# Side-chain changes in an antibody Fv against a bacterial kinase

The target was a serine/threonine protein kinase from Streptomycetaceae.

Target sequence: MPTVARAFATAYAEHDAADGGDRSYADAGKRAARLAVGELATDLGQKRPGQEAPWAALRAHQTKQTVKVTSVEVPDGAPAPTPSTAFVRVVYVLTSKPKSGASERRSEQLALRLVHTKFGWRVAELPWA

Starting Fv, numbered sequentially along each chain: VH: EVQLVQSGAEVKKPGASVKVSCKASGYTFTYYSMHWVRQAPGQGLEWIGYIRPKFGNTTYARKFQGRVTMTADTSTSTVYMELSSLRSEDTAVYYCARRDFGGPDSLAYWGQGTLVTVSS VL: DVQVTQSPSSLSASVGDRVTITCRSSQSLESELDYMTISWYLHKPGKAPQLLIYEISKRASGVPDRFSGSGSGTDFTLTISSLQPEDFATYYCQQTYGPLRTFGQGTKVEIK

All structures and binding effects described here were computed, and none was measured in a laboratory.

## 1. Heavy-chain F55->E

Heavy-chain F55->E was predicted to be deleterious, so the starting design remained the baseline. The phenylalanine, in CDR-H2, had rested against target R48. Glutamate might seem a natural partner for arginine, but the variant could not be placed reliably on the target. The ring's broad surface probably mattered more than a possible charge pair.

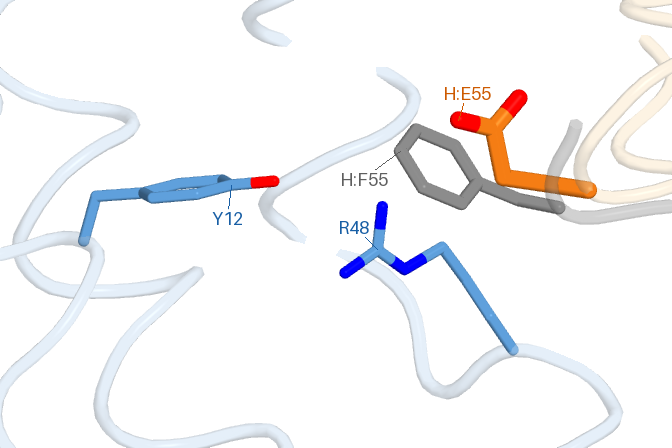
Heavy-chain F55->E, with the old side chain in gray, the new one in orange, and target Y12 and R48 in blue. In every panel, a dashed line is a polar contact in that particular model; the text counts only contacts that most of the models share.

## 2. Light-chain E30->D

Light-chain E30->D, in CDR-L1, was predicted to be neutral and was not kept. Both residues made a backbone hydrogen bond to target K118. Shortening the side chain preserved that bond and the negative charge, which may explain the tolerance.

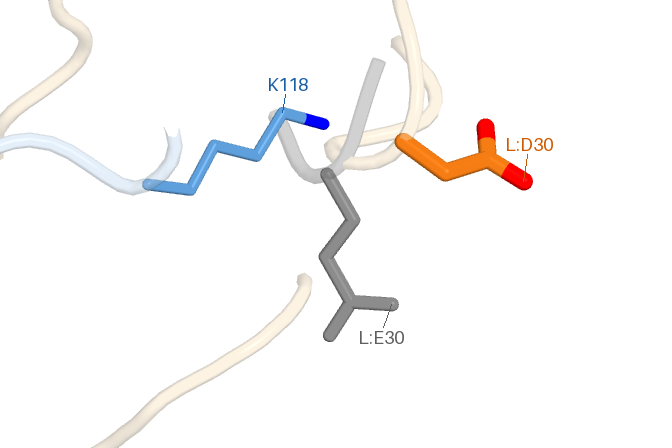
Light-chain E30->D beside target K118.

## 3. Heavy-chain R99->H with light-chain G98->L/R101->K

The variant combining heavy-chain R99->H with light-chain G98->L/R101->K was predicted to bind much more weakly and was discarded. Heavy-chain R99, in CDR-H3, had formed salt bridges with target E39 and E125. In CDR-L3, light-chain R101 had also paired with E39, while light-chain G98 had only grazed target G38 and E39.

No dependable complex emerged for the variant. Disturbed charge pairing and crowding near E39 were both plausible causes, but the effects of the individual changes could not be separated.

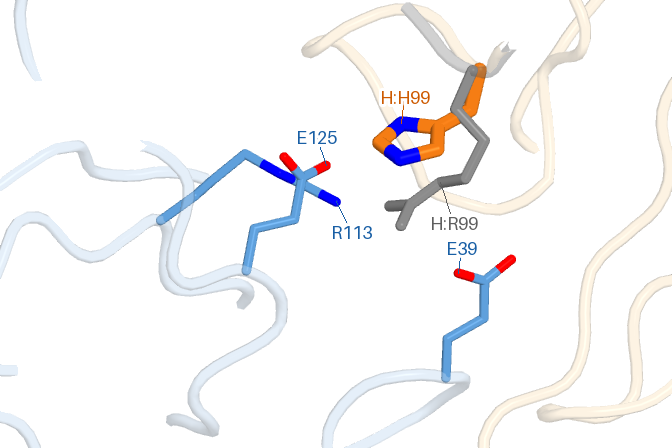
Heavy-chain R99->H, overlaid on the baseline pose, with target E39, R113 and E125.

## 4. Heavy-chain Y50->K

Heavy-chain Y50->K was predicted to be strongly deleterious and was rejected. This CDR-H2 tyrosine had lain against target E39 and hydrogen-bonded to D43 on the same helix. With lysine, the binding geometry became uncertain. Even beside acidic residues, a flexible positive side chain apparently could not replace a rigid ring and its well-placed hydroxyl.

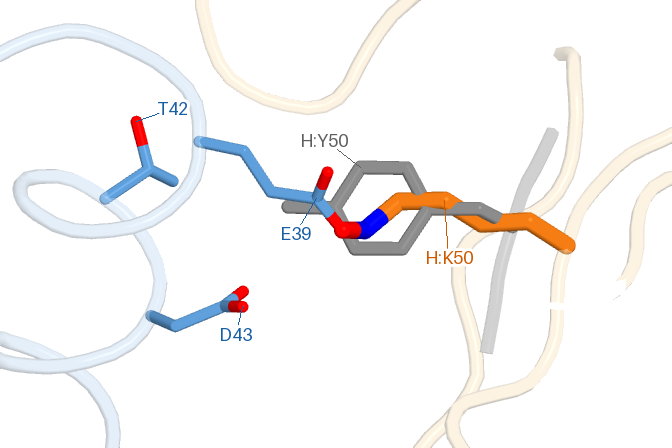
Heavy-chain Y50->K near target E39, T42 and D43.

## 5. Light-chain P99->R

Much weaker binding was predicted for light-chain P99->R, and the baseline stood. The CDR-L3 proline had sat against T42 of the target helix, whereas the arginine variant had no convincing placement. Arginine may have been too long for this close approach, or its charge poorly accommodated.

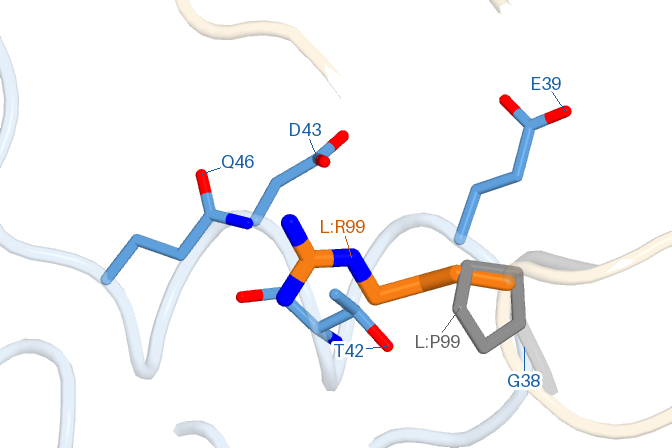
Light-chain P99->R, overlaid on the baseline pose, with target G38, E39, T42, D43 and Q46.

## 6. Heavy-chain N57->T

With heavy-chain N57->T, the Fv was predicted to bind more tightly, and this variant became the baseline. The CDR-H2 asparagine had hydrogen-bonded to target D43. Threonine kept that bond and added packing against target D43, Q46 and R48.

Nearby, heavy-chain F55 gained contact with target D43 and L44, and heavy-chain T58 formed a backbone hydrogen bond to target Q46. Threonine carries a methyl group beside its hydroxyl, which probably helped the loop settle against the end of the helix.

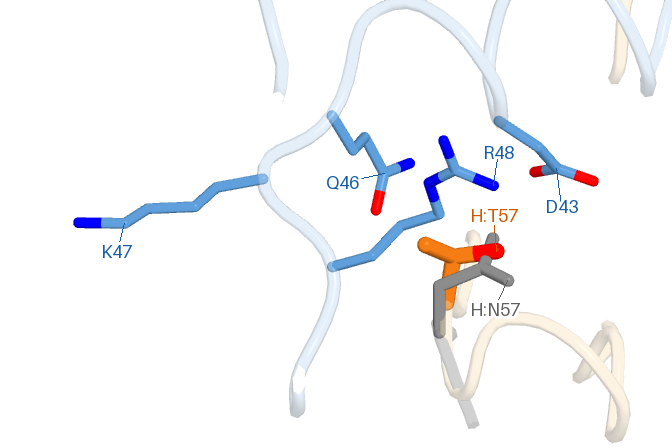
Heavy-chain N57->T with target D43, Q46, K47 and R48.

## 7. Heavy-chain G103->A

Heavy-chain G103->A left predicted binding essentially unchanged and was not adopted. Neither residue made lasting contact with the target, suggesting that this part of CDR-H3 had room for a methyl group but nothing for it to grip.

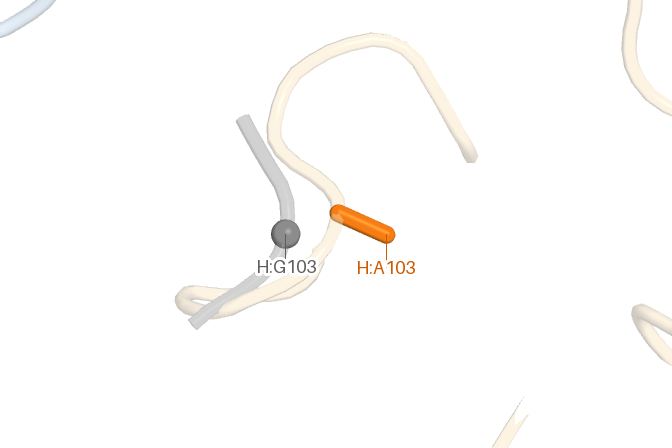
Heavy-chain G103->A, with no target residue near enough to be drawn.

## 8. Light-chain G98->Y

Light-chain G98->Y was predicted to be highly deleterious and was dropped. Glycine had lightly brushed target G38 and E39, and the tyrosine variant gave no trustworthy bound structure. A shortage of space would explain this result and would also fit variant 3, which included leucine here.

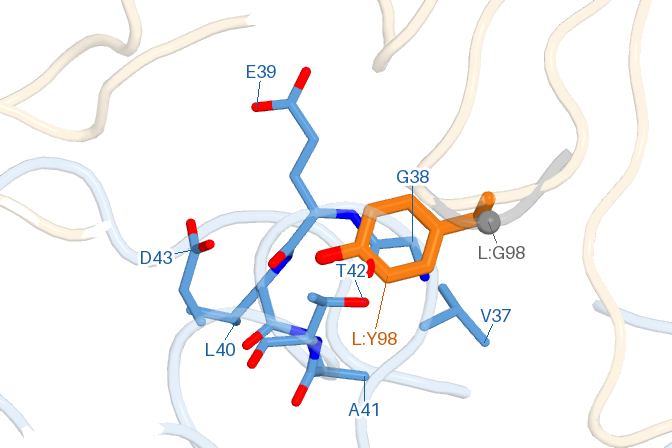
Light-chain G98->Y, overlaid on the baseline pose, with target V37 through D43.

## 9. Heavy-chain F101->T

Heavy-chain F101->T was predicted to be beneficial and joined heavy-chain T57 in the baseline. The CDR-H3 phenylalanine had touched target F87 and P127, whereas threonine packed against E125 on a target strand. Heavy-chain D105 also came close to target E39, a normally unfavorable meeting of negative charges. The smaller residue may have let the loop seat better, although the contacts alone did not explain the gain.

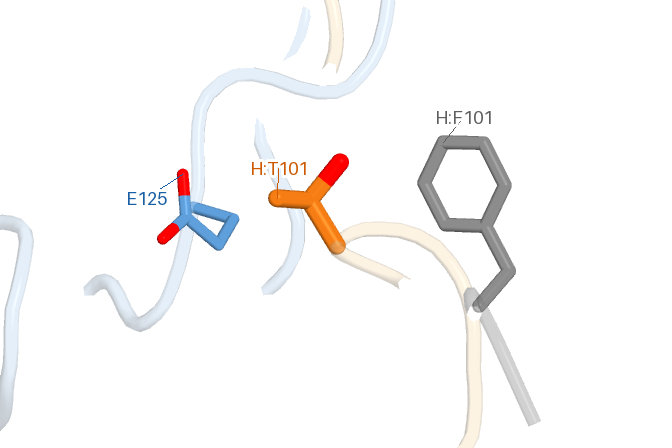
Heavy-chain F101->T beside target E125, with the previous binder overlaid on the new pose.

## 10. Light-chain L33->T

The prediction for light-chain L33->T was neutral, so the baseline retained leucine. That CDR-L1 residue had leaned on target R34, while threonine instead made a backbone-to-backbone hydrogen bond with target G38. The lost packing and the new bond appeared roughly to cancel.

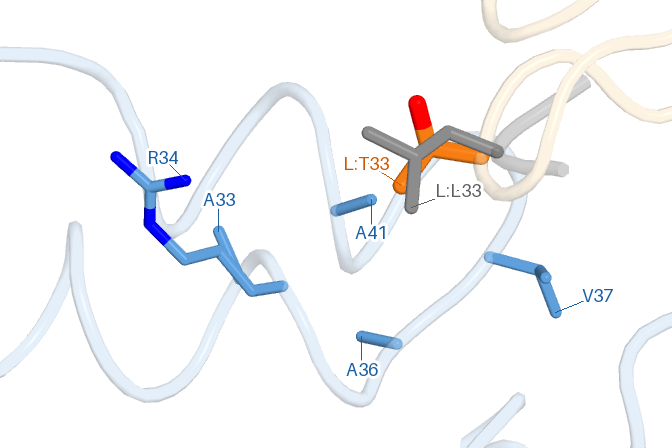
Light-chain L33->T among target A33, R34, A36, V37 and A41.

## 11. Heavy-chain R99->T

The heavy-chain R99->T variant was predicted to bind far more weakly and was set aside. Arginine had packed against target E39 and E125 and formed salt bridges with both, despite lying near the positive target R113. Threonine made no persistent contact.

Elsewhere, heavy-chain T57 gained a hydrogen bond to target D43, heavy-chain G102 and P104 engaged target R113, and heavy-chain D105 no longer lay close to E39. These shifts did not compensate, which suggested that arginine's reach and charge were central to the interface.

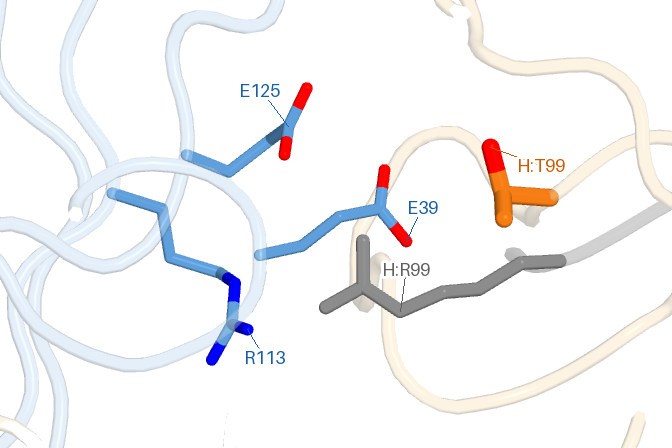
Heavy-chain R99->T with target E39, R113 and E125.

## 12. Heavy-chain T57->S

Heavy-chain T57->S was predicted to be deleterious, and threonine stayed. Threonine had packed against target D43, Q46 and R48, but serine reached only D43. A new contact between heavy-chain P104 and target R113, and the separation of heavy-chain D105 from target E39, did not offset the loss. Because serine retains the hydroxyl, the comparison pointed to threonine's methyl branch, which asparagine also lacks.

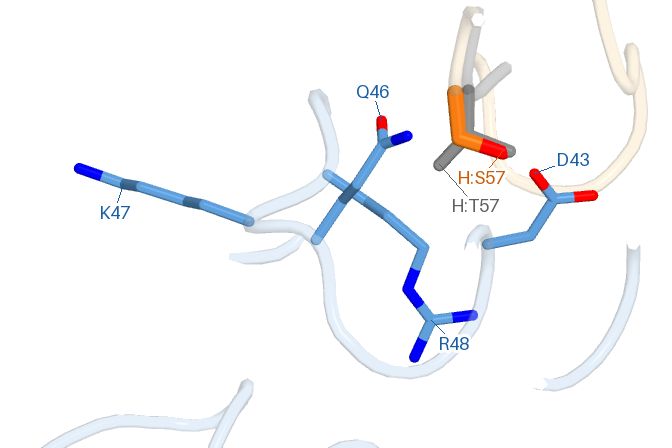
Heavy-chain T57->S with target D43, Q46, K47 and R48.

## 13. Light-chain P99->K

Light-chain P99->K was predicted to weaken binding sharply and was not retained. It removed the proline that met target T42, and the resulting complex was too uncertain to interpret. Together with arginine in variant 5, this suggested that long, positive side chains fitted poorly here.

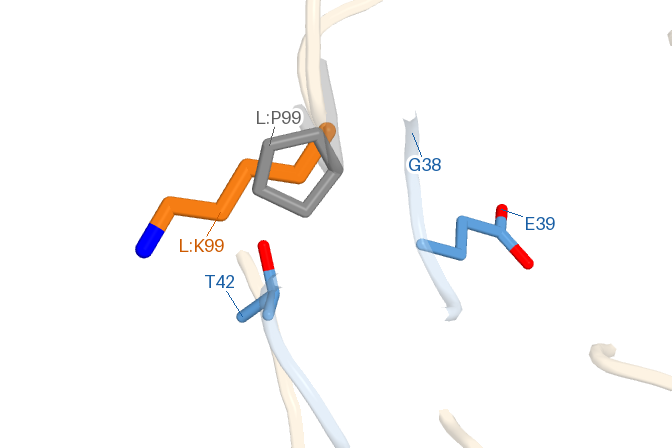
Light-chain P99->K near target G38, E39 and T42.

## 14. Heavy-chain F55->E

Repeated on the current baseline, heavy-chain F55->E was predicted to be strongly deleterious and was again rejected. The ring by now contacted target L40, D43, L44 and R48, and glutamate once more left the binding mode unresolved. The penalty exceeded that in variant 1, plausibly because a charge now displaced more extensive packing, next to leucines and an aspartate.

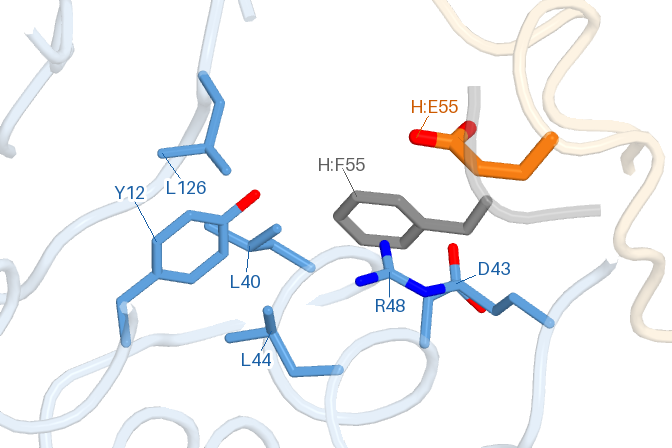
Heavy-chain F55->E with target Y12, L40, D43, L44, R48 and L126.

## 15. Light-chain E32->W

Far weaker binding was predicted for light-chain E32->W, leaving the baseline as it was. The CDR-L1 glutamate had rested on target F119 and formed a salt bridge with target R122. Tryptophan touched both, as well as target R34, and heavy-chain T57 gained a hydrogen bond to target D43. The salt bridge was gone, however, and extra packing seemed a poor substitute on this basic patch.

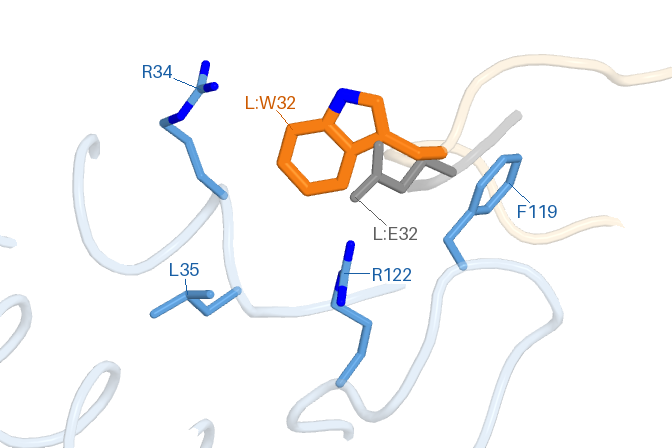
Light-chain E32->W with target R34, L35, F119 and R122.

## 16. Heavy-chain R52->Y with light-chain L33->T/P99->A

Heavy-chain R52->Y together with light-chain L33->T/P99->A was predicted to be beneficial, and all three changes were kept. The CDR-H2 arginine had packed against target L40 and D43 and formed salt bridges with D43 and E125, whereas tyrosine retained only the D43 packing. Light-chain T33 exchanged leucine's contact with target R34 for a backbone-to-backbone hydrogen bond with G38 and packing against A41. Light-chain A99 preserved the contact with target T42 and added E39.

In addition, heavy-chain K54 met target L126, and heavy-chain T57 hydrogen-bonded to target D43. A closer fit around the helix may have outweighed the lost salt bridges. No single change could be credited, and light-chain L33->T alone had been predicted to be neutral.

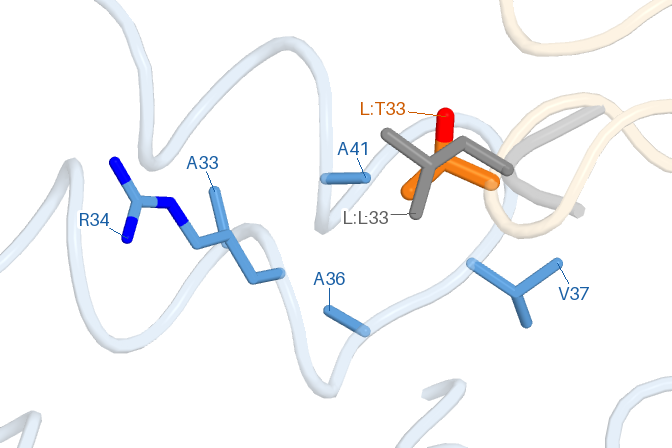
Light-chain L33->T in the combined variant, with target A33, R34, A36, V37 and A41.

## The final design

Variant 16 was the best design overall and was predicted to bind much more tightly than the starting Fv. It carried heavy-chain R52->Y/N57->T/F101->T and light-chain L33->T/P99->A.

Final sequence: VH: EVQLVQSGAEVKKPGASVKVSCKASGYTFTYYSMHWVRQAPGQGLEWIGYIYPKFGTTTYARKFQGRVTMTADTSTSTVYMELSSLRSEDTAVYYCARRDTGGPDSLAYWGQGTLVTVSS VL: DVQVTQSPSSLSASVGDRVTITCRSSQSLESETDYMTISWYLHKPGKAPQLLIYEISKRASGVPDRFSGSGSGTDFTLTISSLQPEDFATYYCQQTYGALRTFGQGTKVEIK

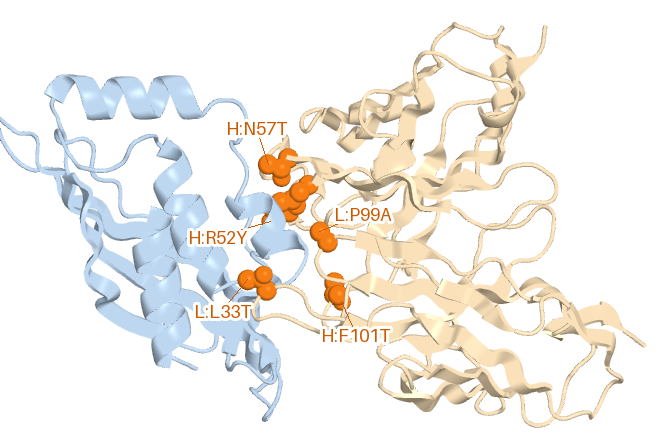
The final complex, with the target in pale blue, the binder in pale orange, and side chains that differ from the start as orange spheres.

## What the predictions favored

The modelled interface centered on the target helix from E39 to L44. Target E39 received salt bridges from heavy-chain R99 and light-chain R101, and hydrogen bonds from heavy-chain S33 and H35. The predictions favored a long, positive side chain at heavy-chain 99, able to reach target E125 as well. Around target D43, they favored aromatic rings at heavy-chain Y50 and F55, and the small, branched, polar heavy-chain T57. Threonine was also preferred to phenylalanine at heavy-chain 101.

On the light chain, the predictions favored an acidic residue at 32, facing target R122, and small residues at 98 and 99 against the helix. The changes to avoid were bulk or long positive side chains at those CDR-L3 positions, loss of the salt bridges from heavy-chain R99 or light-chain E32, and charged replacements for heavy-chain Y50 or F55, even with an opposite charge nearby on the target.